# Side-chain replacements in a minibinder against a DUF3168 protein

The target is a DUF3168 domain-containing protein from Acetobacteraceae.

Target sequence: MRRNLMVLTLLAALPAEAVANTAFCGALRQVVAAAESRFDSLPLARHAIPGSLEERRGVMQSASGQPHGVLYAVMFRHDARQQPNPVRERFAALQREIGQCLTEASTLGVTEGQGGALARWQTPYAVVGLRRADGGQELADSQIELSVASRW

Starting binder sequence: MEYSLSFDKEKKIYKLKYEKDGKKIEKEFDAKKNSPNTVQKASAKLIGDPNVRLVPFGDGEFFIFITEEQ

A model of the two together, with the target as the first chain:
């Protein structure tokens, strides 16, 4: 009985992760493609990104007055004071998934700093951002946030 | 009320423009000492809205996006 649990664990890790990556990638590519229309071409569902905890869409104006679409999603939340805190591992995994998914994107690099990180990718029509907020001694949650903003 | 954040690559400065009590205010952050996450937290405090988020949309450019509508 106890030995069978280890075998089941290995099997569950491979198939579930492959399916999750495909679903996330397909949705992310759809969102990135929709940036040109400021997300008007996306379905009217509350969540365009599988696994997002919160999603919002908006139109923002640049300094020149040009409208840009923004899609914002919280992908992970954890009490920053509760150990273990997997936010760094989850960020690294999601960063790899996005990089593997957006094969035509150029990386704009990762800015590490006090309390977090920001990874960015640029496509012809969008900038994709992945932000890790570690939380703090006096602050609530660590978070991972995904954004897609139209370039034009 | 109008909010903007820009990044000057040559000076390595983030510049936040916001309005408080009818007065337009500008605040600069040295990018050598402040990460985007630090600037976001400071901007949220200065604006007085914890739901402020910085959303990248260009090379060094960010929108100030409000995530909650409570």
């Amino acid at each position: 009985m106890r030995r069978n649990l280890m075998v089941l664990t290995l099997l569950a890790a491979l198939p579930a992760e492959a399916v999750a990556n495909t679903a996330f990638c397909g949705a992310l590519r759809q969102v990135v493609a929709a940036a040109e229309s400021r997300f008007d071409s996306l379905p009217l569902a509350r969540h365009a990104i599988p696994g997002s905890l919160e999603e919002r869409r908006g139109v923002m104006q640049s300094a020149s007055g040009q409208p840009h679409g923004v899609l914002y999603a919280v992908m992970f939340r954890h009490d920053a004071r509760q150990q273990p805190n997997p936010v760094r591992e989850r960020f690294a995994a999601l960063q790899r998934e996005i990089g593997q998914c957006l094969t035509e994107a150029s990386t704009l690099g990762v800015t590490e700093g006090q309390g977090g990180a920001l990874a960015r990718w640029q496509t012809p029509y969008a900038v994709v951002g992945l932000r890790r907020a570690d939380g703090g001694q006096e602050l609530a949650d660590s978070q991972i946030e995904l954004s897609v903003a139209s370039r034009w | 009320m109008e909010y903007s954040l820009s990044f000057d690559k040559e000076k390595k400065i983030y510049k936040l423009k916001y309005e408080k009590d009818g007065k337009k205010i500008e605040k600069e952050f040295d990018a050598k000492k402040n990460s985007p996450n630090t600037v976001q937290k400071a901007s949220a405090k200065l604006i007085g809205d914890p739901n402020v988020r910085l959303v990248p949309f260009g090379d060094g450019e960010f929108f100030i996006f409000i995530t909650e509508e409570q």

All structures and binding changes described here come from computer prediction, not from laboratory measurement.

## 1. Alanine 44 to leucine

Problem. Binder Ala44 lies in the helix and makes no lasting contact with the target. What happens on changing alanine 44 to leucine?

Solution. The replacement is computed to be strongly unfavorable, and the starting sequence remains the working design. The variant cannot be placed reliably on the target. Leucine may crowd the binder's own fold, though the contacts offer no explanation.

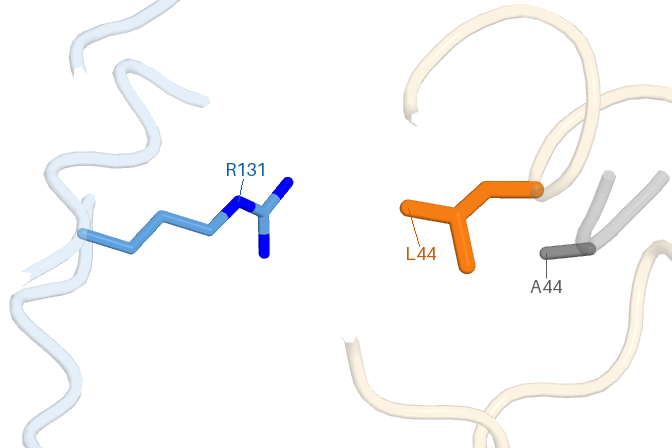
Alanine 44 to leucine near target Arg131, with the old side chain gray, the new one orange and target residues blue. Throughout, dashed lines are the polar contacts of just the one model drawn; the text counts only contacts that most of the models share.

## 2. Proline 56 to tyrosine, phenylalanine 63 to histidine

Problem. Binder Pro56, in strand 4, rests against target Arg120 and Val127. Binder Phe63, in strand 5, touches target Met60, Ser62, His68 and Val70. How does changing proline 56 to tyrosine and phenylalanine 63 to histidine affect the prediction?

Solution. The variant scores below the working design and is set aside. Its placement is too uncertain to assign contacts. Tyrosine adds bulk and histidine makes a hydrophobic contact more polar, so either could be responsible.

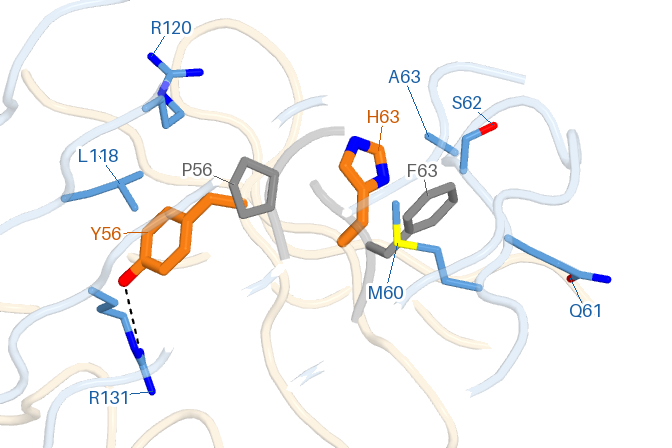
Proline 56 to tyrosine and phenylalanine 63 to histidine, with target residues including Met60, Ser62, Leu118 and Arg120.

## 3. Arginine 53 to phenylalanine

Problem. Binder Arg53, in strand 4, lies against target Tyr72 and forms a salt bridge with target Glu145. What follows from changing arginine 53 to phenylalanine?

Solution. This is predicted to diminish binding sharply, so arginine stays. No dependable binding arrangement emerges. A ring could in principle stack with the target's tyrosine, but it cannot pair with the glutamate, which is probably the greater loss.

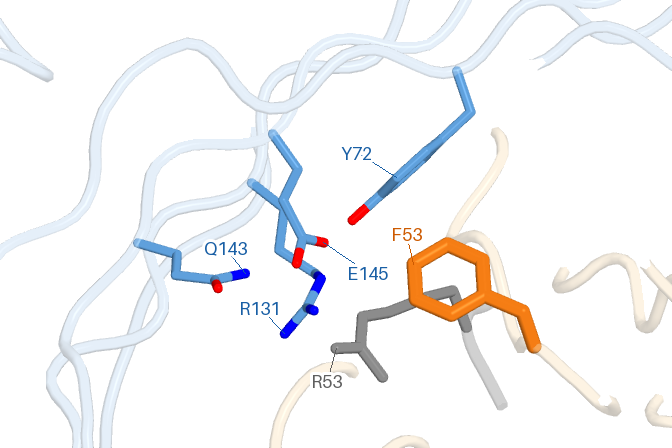
Arginine 53 to phenylalanine, overlaid on the earlier design's pose, with target Tyr72, Arg131, Gln143 and Glu145.

## 4. Lysine 41 to alanine

Problem. Binder Lys41, in the helix, only grazes target Leu139. What is the effect of changing lysine 41 to alanine?

Solution. The variant scores above the starting sequence and becomes the working design. Ala41 has no persistent target contact, but others appear: binder Asn37 meets target Gly115, binder Thr38 meets target Gln114, and binder Glu69 forms a salt bridge with target Arg56. Alanine favors helices, and removing a positive charge may also help against this arginine-rich surface.

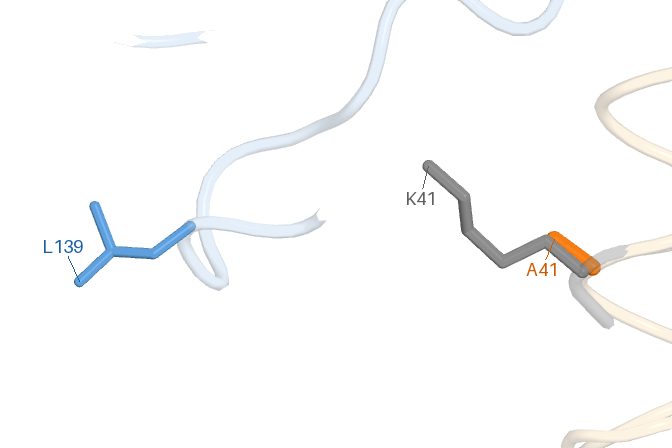
Lysine 41 to alanine, with target Leu139.

## 5. Alanine 44 to leucine, alongside Ala41

Problem. With Ala41 in the binder's helix, its Ala44 still has no regular partner on the target. How does alanine 44 to leucine fare in this setting?

Solution. It scores far below the working design and is dropped. Again the complex is poorly defined. The same result in both backgrounds suggests that the binder needs a small residue here, although the interface contacts do not show why.

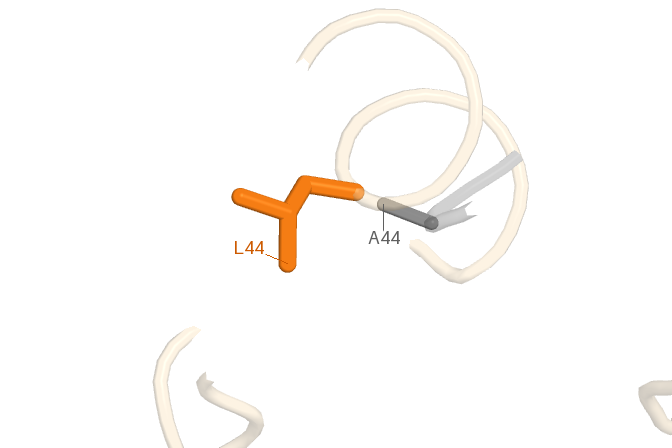
Alanine 44 to leucine, with no target residue near enough to be drawn.

## 6. Valine 55 to isoleucine, phenylalanine 65 to tryptophan

Problem. Binder Val55, in strand 4, touches target Val70 and Ser147. Binder Phe65, in strand 5, covers target Arg56, Gly58, Met60, Val70 and Tyr72. What comes of changing valine 55 to isoleucine and phenylalanine 65 to tryptophan?

Solution. Predicted binding is essentially unchanged, and the working design stands. Ile55 keeps valine's partners, while Trp65 trades target Gly58 for Arg57 and keeps the rest. Binder Gln40 also settles against target Arg131, and binder Asp59 against target Leu108. Both replacements preserve the side chain's character, which may explain why the pair is tolerated.

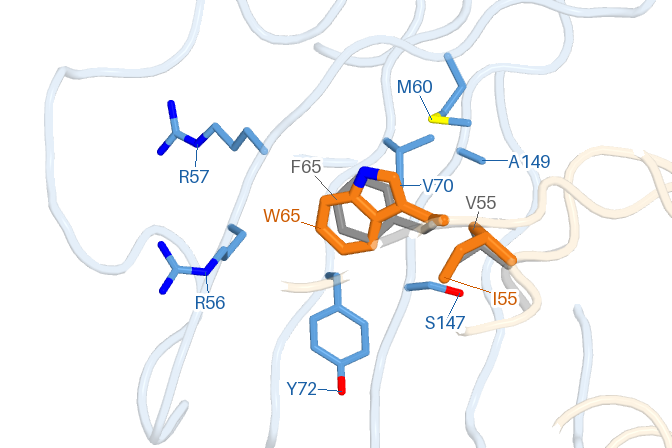
Valine 55 to isoleucine and phenylalanine 65 to tryptophan, with target residues including Arg56, Met60, Val70, Tyr72 and Ser147.

## 7. Arginine 53 to glutamine

Problem. In the working design, binder Arg53 touches and hydrogen-bonds to target Tyr72 while pairing with target Glu145. What does changing arginine 53 to glutamine do?

Solution. The computed effect is very unfavorable, and arginine is retained. The prediction finds no trustworthy position for the binder. Glutamine can donate hydrogen bonds but is shorter and neutral. Together with the phenylalanine result, this points to a need for arginine's charge and reach.

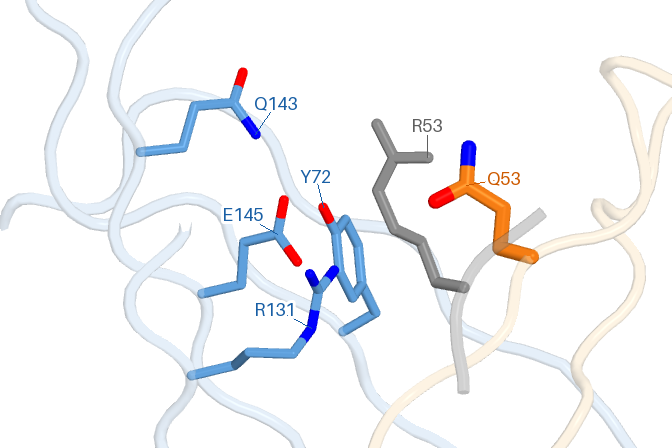
Arginine 53 to glutamine, overlaid on the earlier design's pose, with target Tyr72, Arg131, Gln143 and Glu145.

## 8. Proline 36 to tyrosine, asparagine 37 to phenylalanine

Problem. Early in the helix, binder Pro36 sits against target Thr111 and Leu118. Binder Asn37 hydrogen-bonds to the backbone of target Gly115 and Arg132 and touches Gly115, Gly116 and Arg131. How does the design respond to changing proline 36 to tyrosine and asparagine 37 to phenylalanine?

Solution. The pair is predicted to diminish binding greatly and is not kept. Tyr36 touches target Leu118 and Arg131, and Phe37 touches target Gly116 and Ala117, but asparagine's hydrogen bonds are gone. So are the contacts of binder Ser35 with target Gly113, binder Thr38 with target Gln114, and binder Glu69 with target Arg56. The rings probably fit poorly where the helix meets exposed target backbone, though their separate effects are unknown.

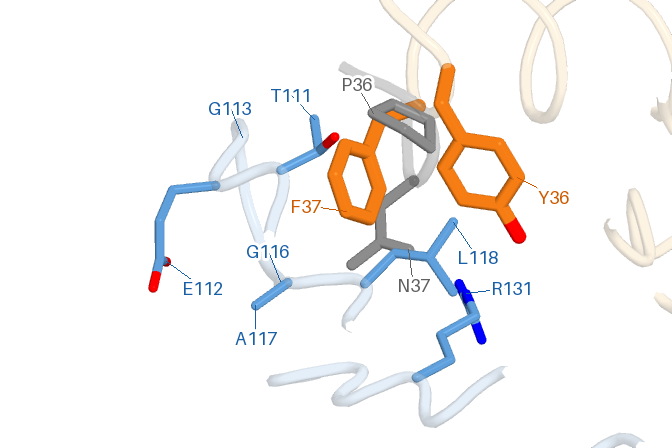
Proline 36 to tyrosine and asparagine 37 to phenylalanine, with target residues including Thr111, Gly116, Ala117, Leu118 and Arg131.

## 9. Proline 56 to tyrosine

Problem. Binder Pro56 still lies against target Arg120 and Val127. What happens when proline 56 to tyrosine is the only replacement?

Solution. The variant scores far below the working design, so proline stays. Its docking is uncertain. Tyrosine alone is enough to do harm, perhaps because proline's compact ring both fits this spot and restrains the binder's backbone.

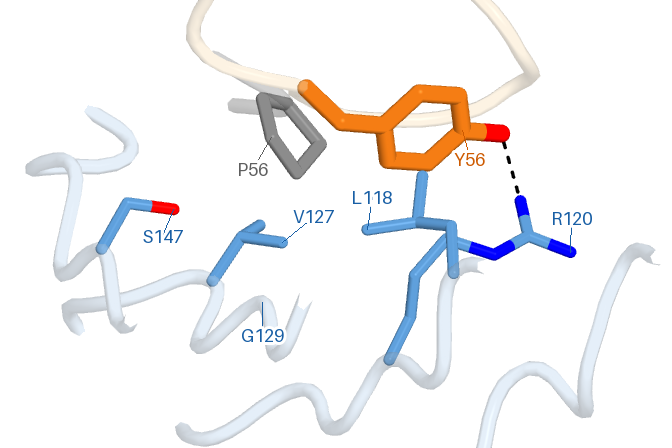
Proline 56 to tyrosine, with target Leu118, Arg120, Val127, Gly129 and Ser147.

## 10. Phenylalanine 65 to methionine

Problem. The ring of binder Phe65 spans target Arg56, Gly58, Met60, Val70 and Tyr72. What results from changing phenylalanine 65 to methionine?

Solution. The replacement is computed to be highly unfavorable and is discarded. Met65 keeps only target Met60 and Tyr72. Binder Phe63 gains target Gln61, but binder Glu69 loses its salt bridge to target Arg56. Since the tryptophan-containing variant holds level, this patch seems to need a broad aromatic face, which a flexible hydrophobic chain cannot supply.

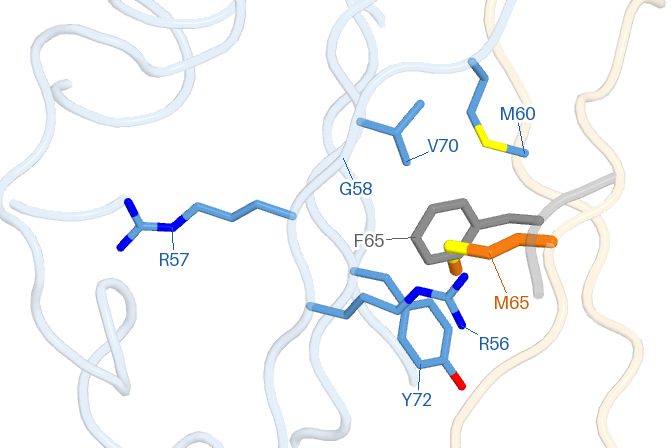
Phenylalanine 65 to methionine, with target residues including Arg56, Met60, Val70 and Tyr72.

## 11. Glutamine 40 to arginine, proline 56 to glutamine

Problem. Binder Gln40, in the helix, hydrogen-bonds to target Arg131, and binder Pro56 touches target Arg120 and Val127. What is predicted for glutamine 40 to arginine together with proline 56 to glutamine?

Solution. The variant scores below the working design and is not adopted. The binder shifts, leaving Arg40 just brushing target Leu139 and Gln56 against target Leu118. Binder Arg53, Phe57 and Phe63 gain target Glu54, Val127 and Gln61, respectively, while binder Ser35 and Pro36 lose target Gly113, Thr111 and Leu118. Repulsion from target Arg131 and the loss of proline's shape are both plausible causes.

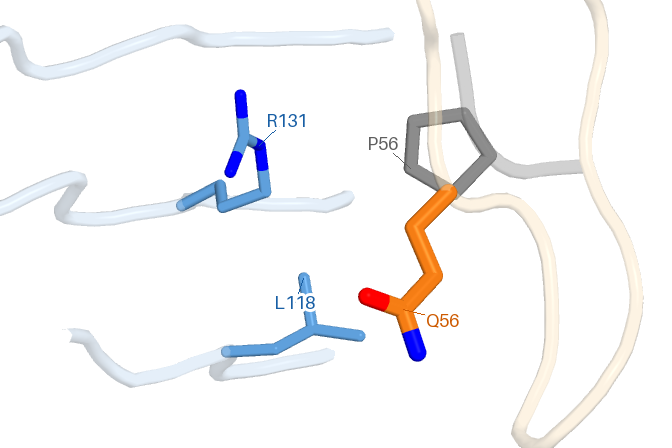
Proline 56 to glutamine, with the old binder overlaid on the new pose and target Leu118 and Arg131 shown.

## 12. Phenylalanine 57 to serine, phenylalanine 63 to leucine

Problem. Binder Phe57, in a loop, touches target His68, while binder Phe63 contacts target Met60, His68 and Val70. Where does changing phenylalanine 57 to serine and phenylalanine 63 to leucine leave the design?

Solution. The pair is predicted to boost binding, and both replacements enter the working design. Ser57 lightly skims target Val127, Ala149 and Arg151, and Leu63 rests on target Ser62 and His68. Binder Ser4 now meets target Ala63 and binder Gln40 lies against target Arg131, although binder Glu69 loses its salt bridge. Less bulk around target His68 may let the binder settle more closely, but neither replacement can be credited alone.

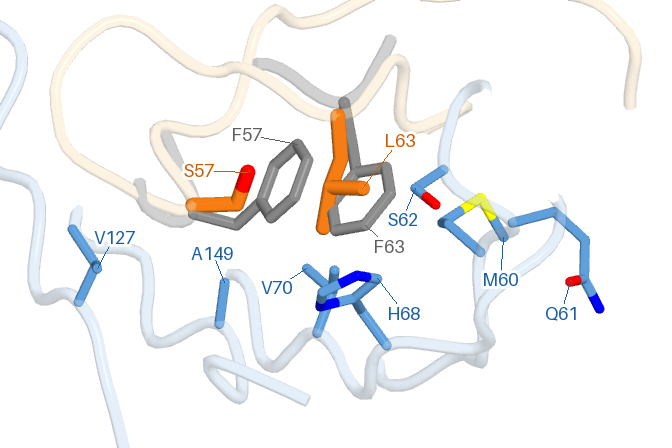
Phenylalanine 57 to serine and phenylalanine 63 to leucine, with target residues including Ser62, His68, Val127 and Ala149.

## 13. Threonine 38 to glutamate

Problem. Binder Thr38, in the helix, now makes only glancing contact with target Gln114. What does changing threonine 38 to glutamate bring?

Solution. The replacement is computed to be favorable and joins the working design. Glu38 lies against target Gln114 and hydrogen-bonds to its backbone, and the salt bridge from binder Glu69 to target Arg56 returns. The longer side chain reaches the target loop, and its negative charge probably suits both the start of a helix and the target's many arginines.

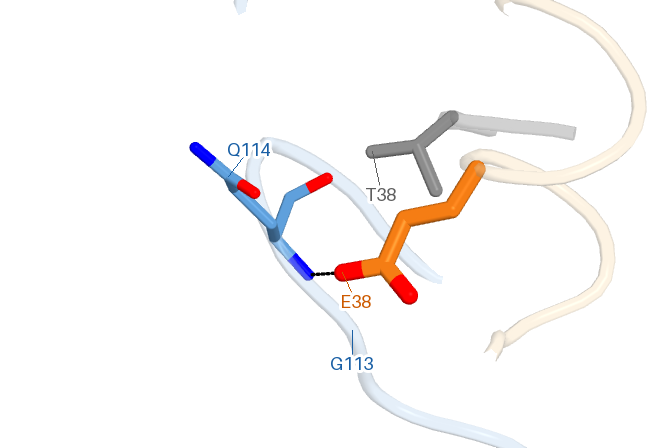
Threonine 38 to glutamate, with target Gly113 and Gln114.

## 14. Glutamate 38 to glutamine

Problem. Binder Glu38 touches target Gln114 and hydrogen-bonds to its backbone. What is the effect of changing glutamate 38 to glutamine?

Solution. Predicted binding diminishes, so glutamate stays. Gln38 loses the hydrogen bond and scarcely meets target Gln114. The side chains are nearly the same size, which suggests that glutamate's advantage comes from its charged carboxylate more than its length.

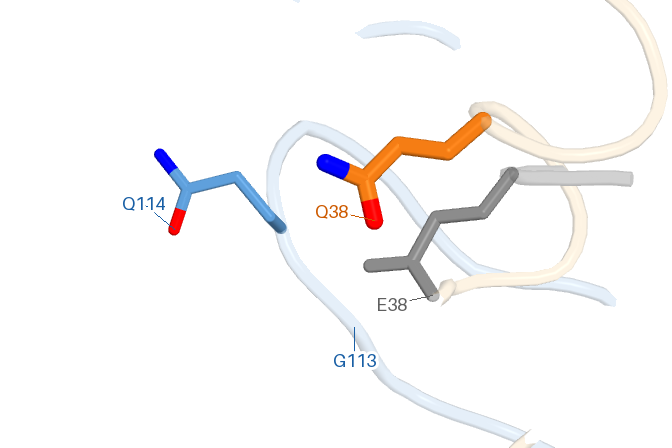
Glutamate 38 to glutamine, with target Gly113 and Gln114.

## 15. Glycine 58 to glutamate

Problem. Binder Gly58, in a loop, has faint contacts with target Leu108, Gln122 and Val127. How does glycine 58 to glutamate compare?

Solution. The variant scores about level with the working design, which keeps glycine. Glu58 lies against target Arg151 and forms a salt bridge with it. However, binder Glu38 loses its hydrogen bond to target Gln114, and binder Glu69 its salt bridge to target Arg56. The gains and losses may cancel.

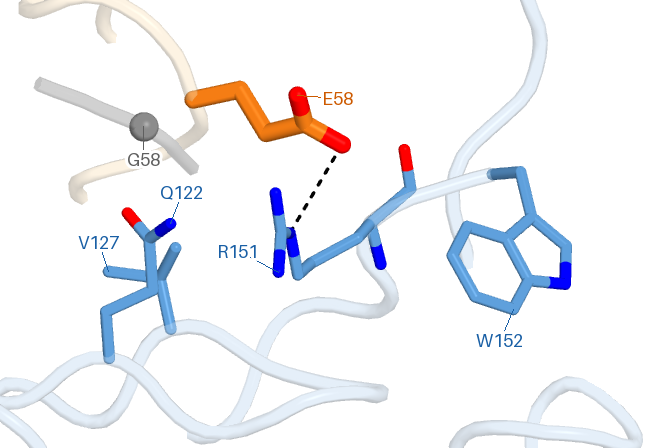
Glycine 58 to glutamate, with target Gln122, Val127, Arg151 and Trp152.

## 16. Proline 56 to leucine, glycine 58 to glutamate

Problem. Binder Pro56 rests on target Arg120 and Val127, and binder Gly58 grazes target Leu108, Gln122 and Val127. What happens on combining proline 56 to leucine with glycine 58 to glutamate?

Solution. The combination is computed to be strongly unfavorable and is left behind. No well-defined complex is predicted. Glu58 alone is neutral, so leucine is the likely cause. As with the tyrosine and glutamine variants, proline's small size or rigidity appears to be missed.

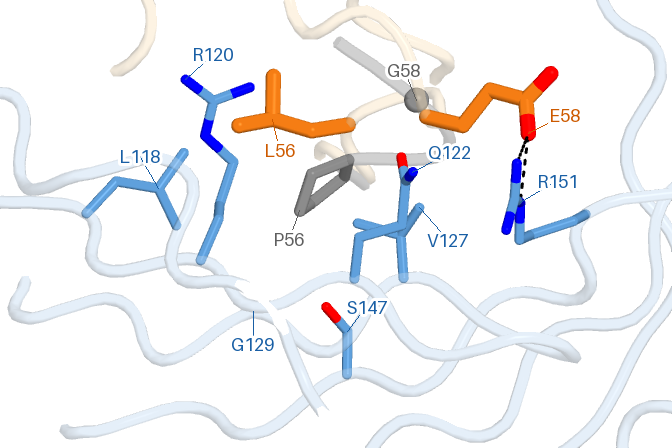
Proline 56 to leucine and glycine 58 to glutamate, with target residues including Leu118, Arg120, Val127 and Arg151.

## The final design and what the target favors

The best design is variant 13, which carries threonine 38 to glutamate, lysine 41 to alanine, phenylalanine 57 to serine and phenylalanine 63 to leucine. It scores far above the starting design, and its interface is predicted with confidence.

Final binder sequence: MEYSLSFDKEKKIYKLKYEKDGKKIEKEFDAKKNSPNEVQAASAKLIGDPNVRLVPSGDGEFLIFITEEQ

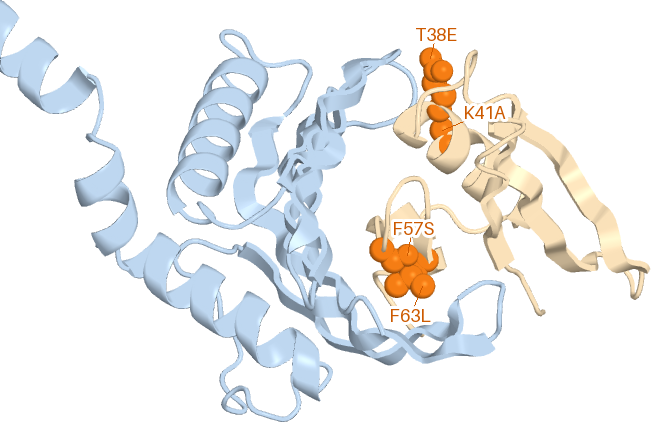
The whole final complex, with the target pale blue, the binder pale orange and side chains that differ from the start as orange spheres.

On the binder's strands, the predictions favor arginine at 53 to pair with target Glu145, proline at 56 against target Arg120 and Val127, and an aromatic ring at 65 over target Arg56, Met60, Val70 and Tyr72. A branched hydrophobic residue at 55 suits target Val70 and Ser147. Leucine at 63, beside target His68, is favored together with serine at 57.

In the binder's helix, they favor glutamate at 38 for target Gln114 and alanine over lysine at 41. The best design also keeps Pro36 against target Thr111 and Leu118, and the amides of Asn37 and Gln40 hydrogen-bonded to target Arg131.

The predictions argue against neutral residues at binder position 53, larger replacements for Pro56, methionine at 65, paired aromatic rings at 36 and 37, and leucine at 44, even though Ala44 makes no lasting contact with the target.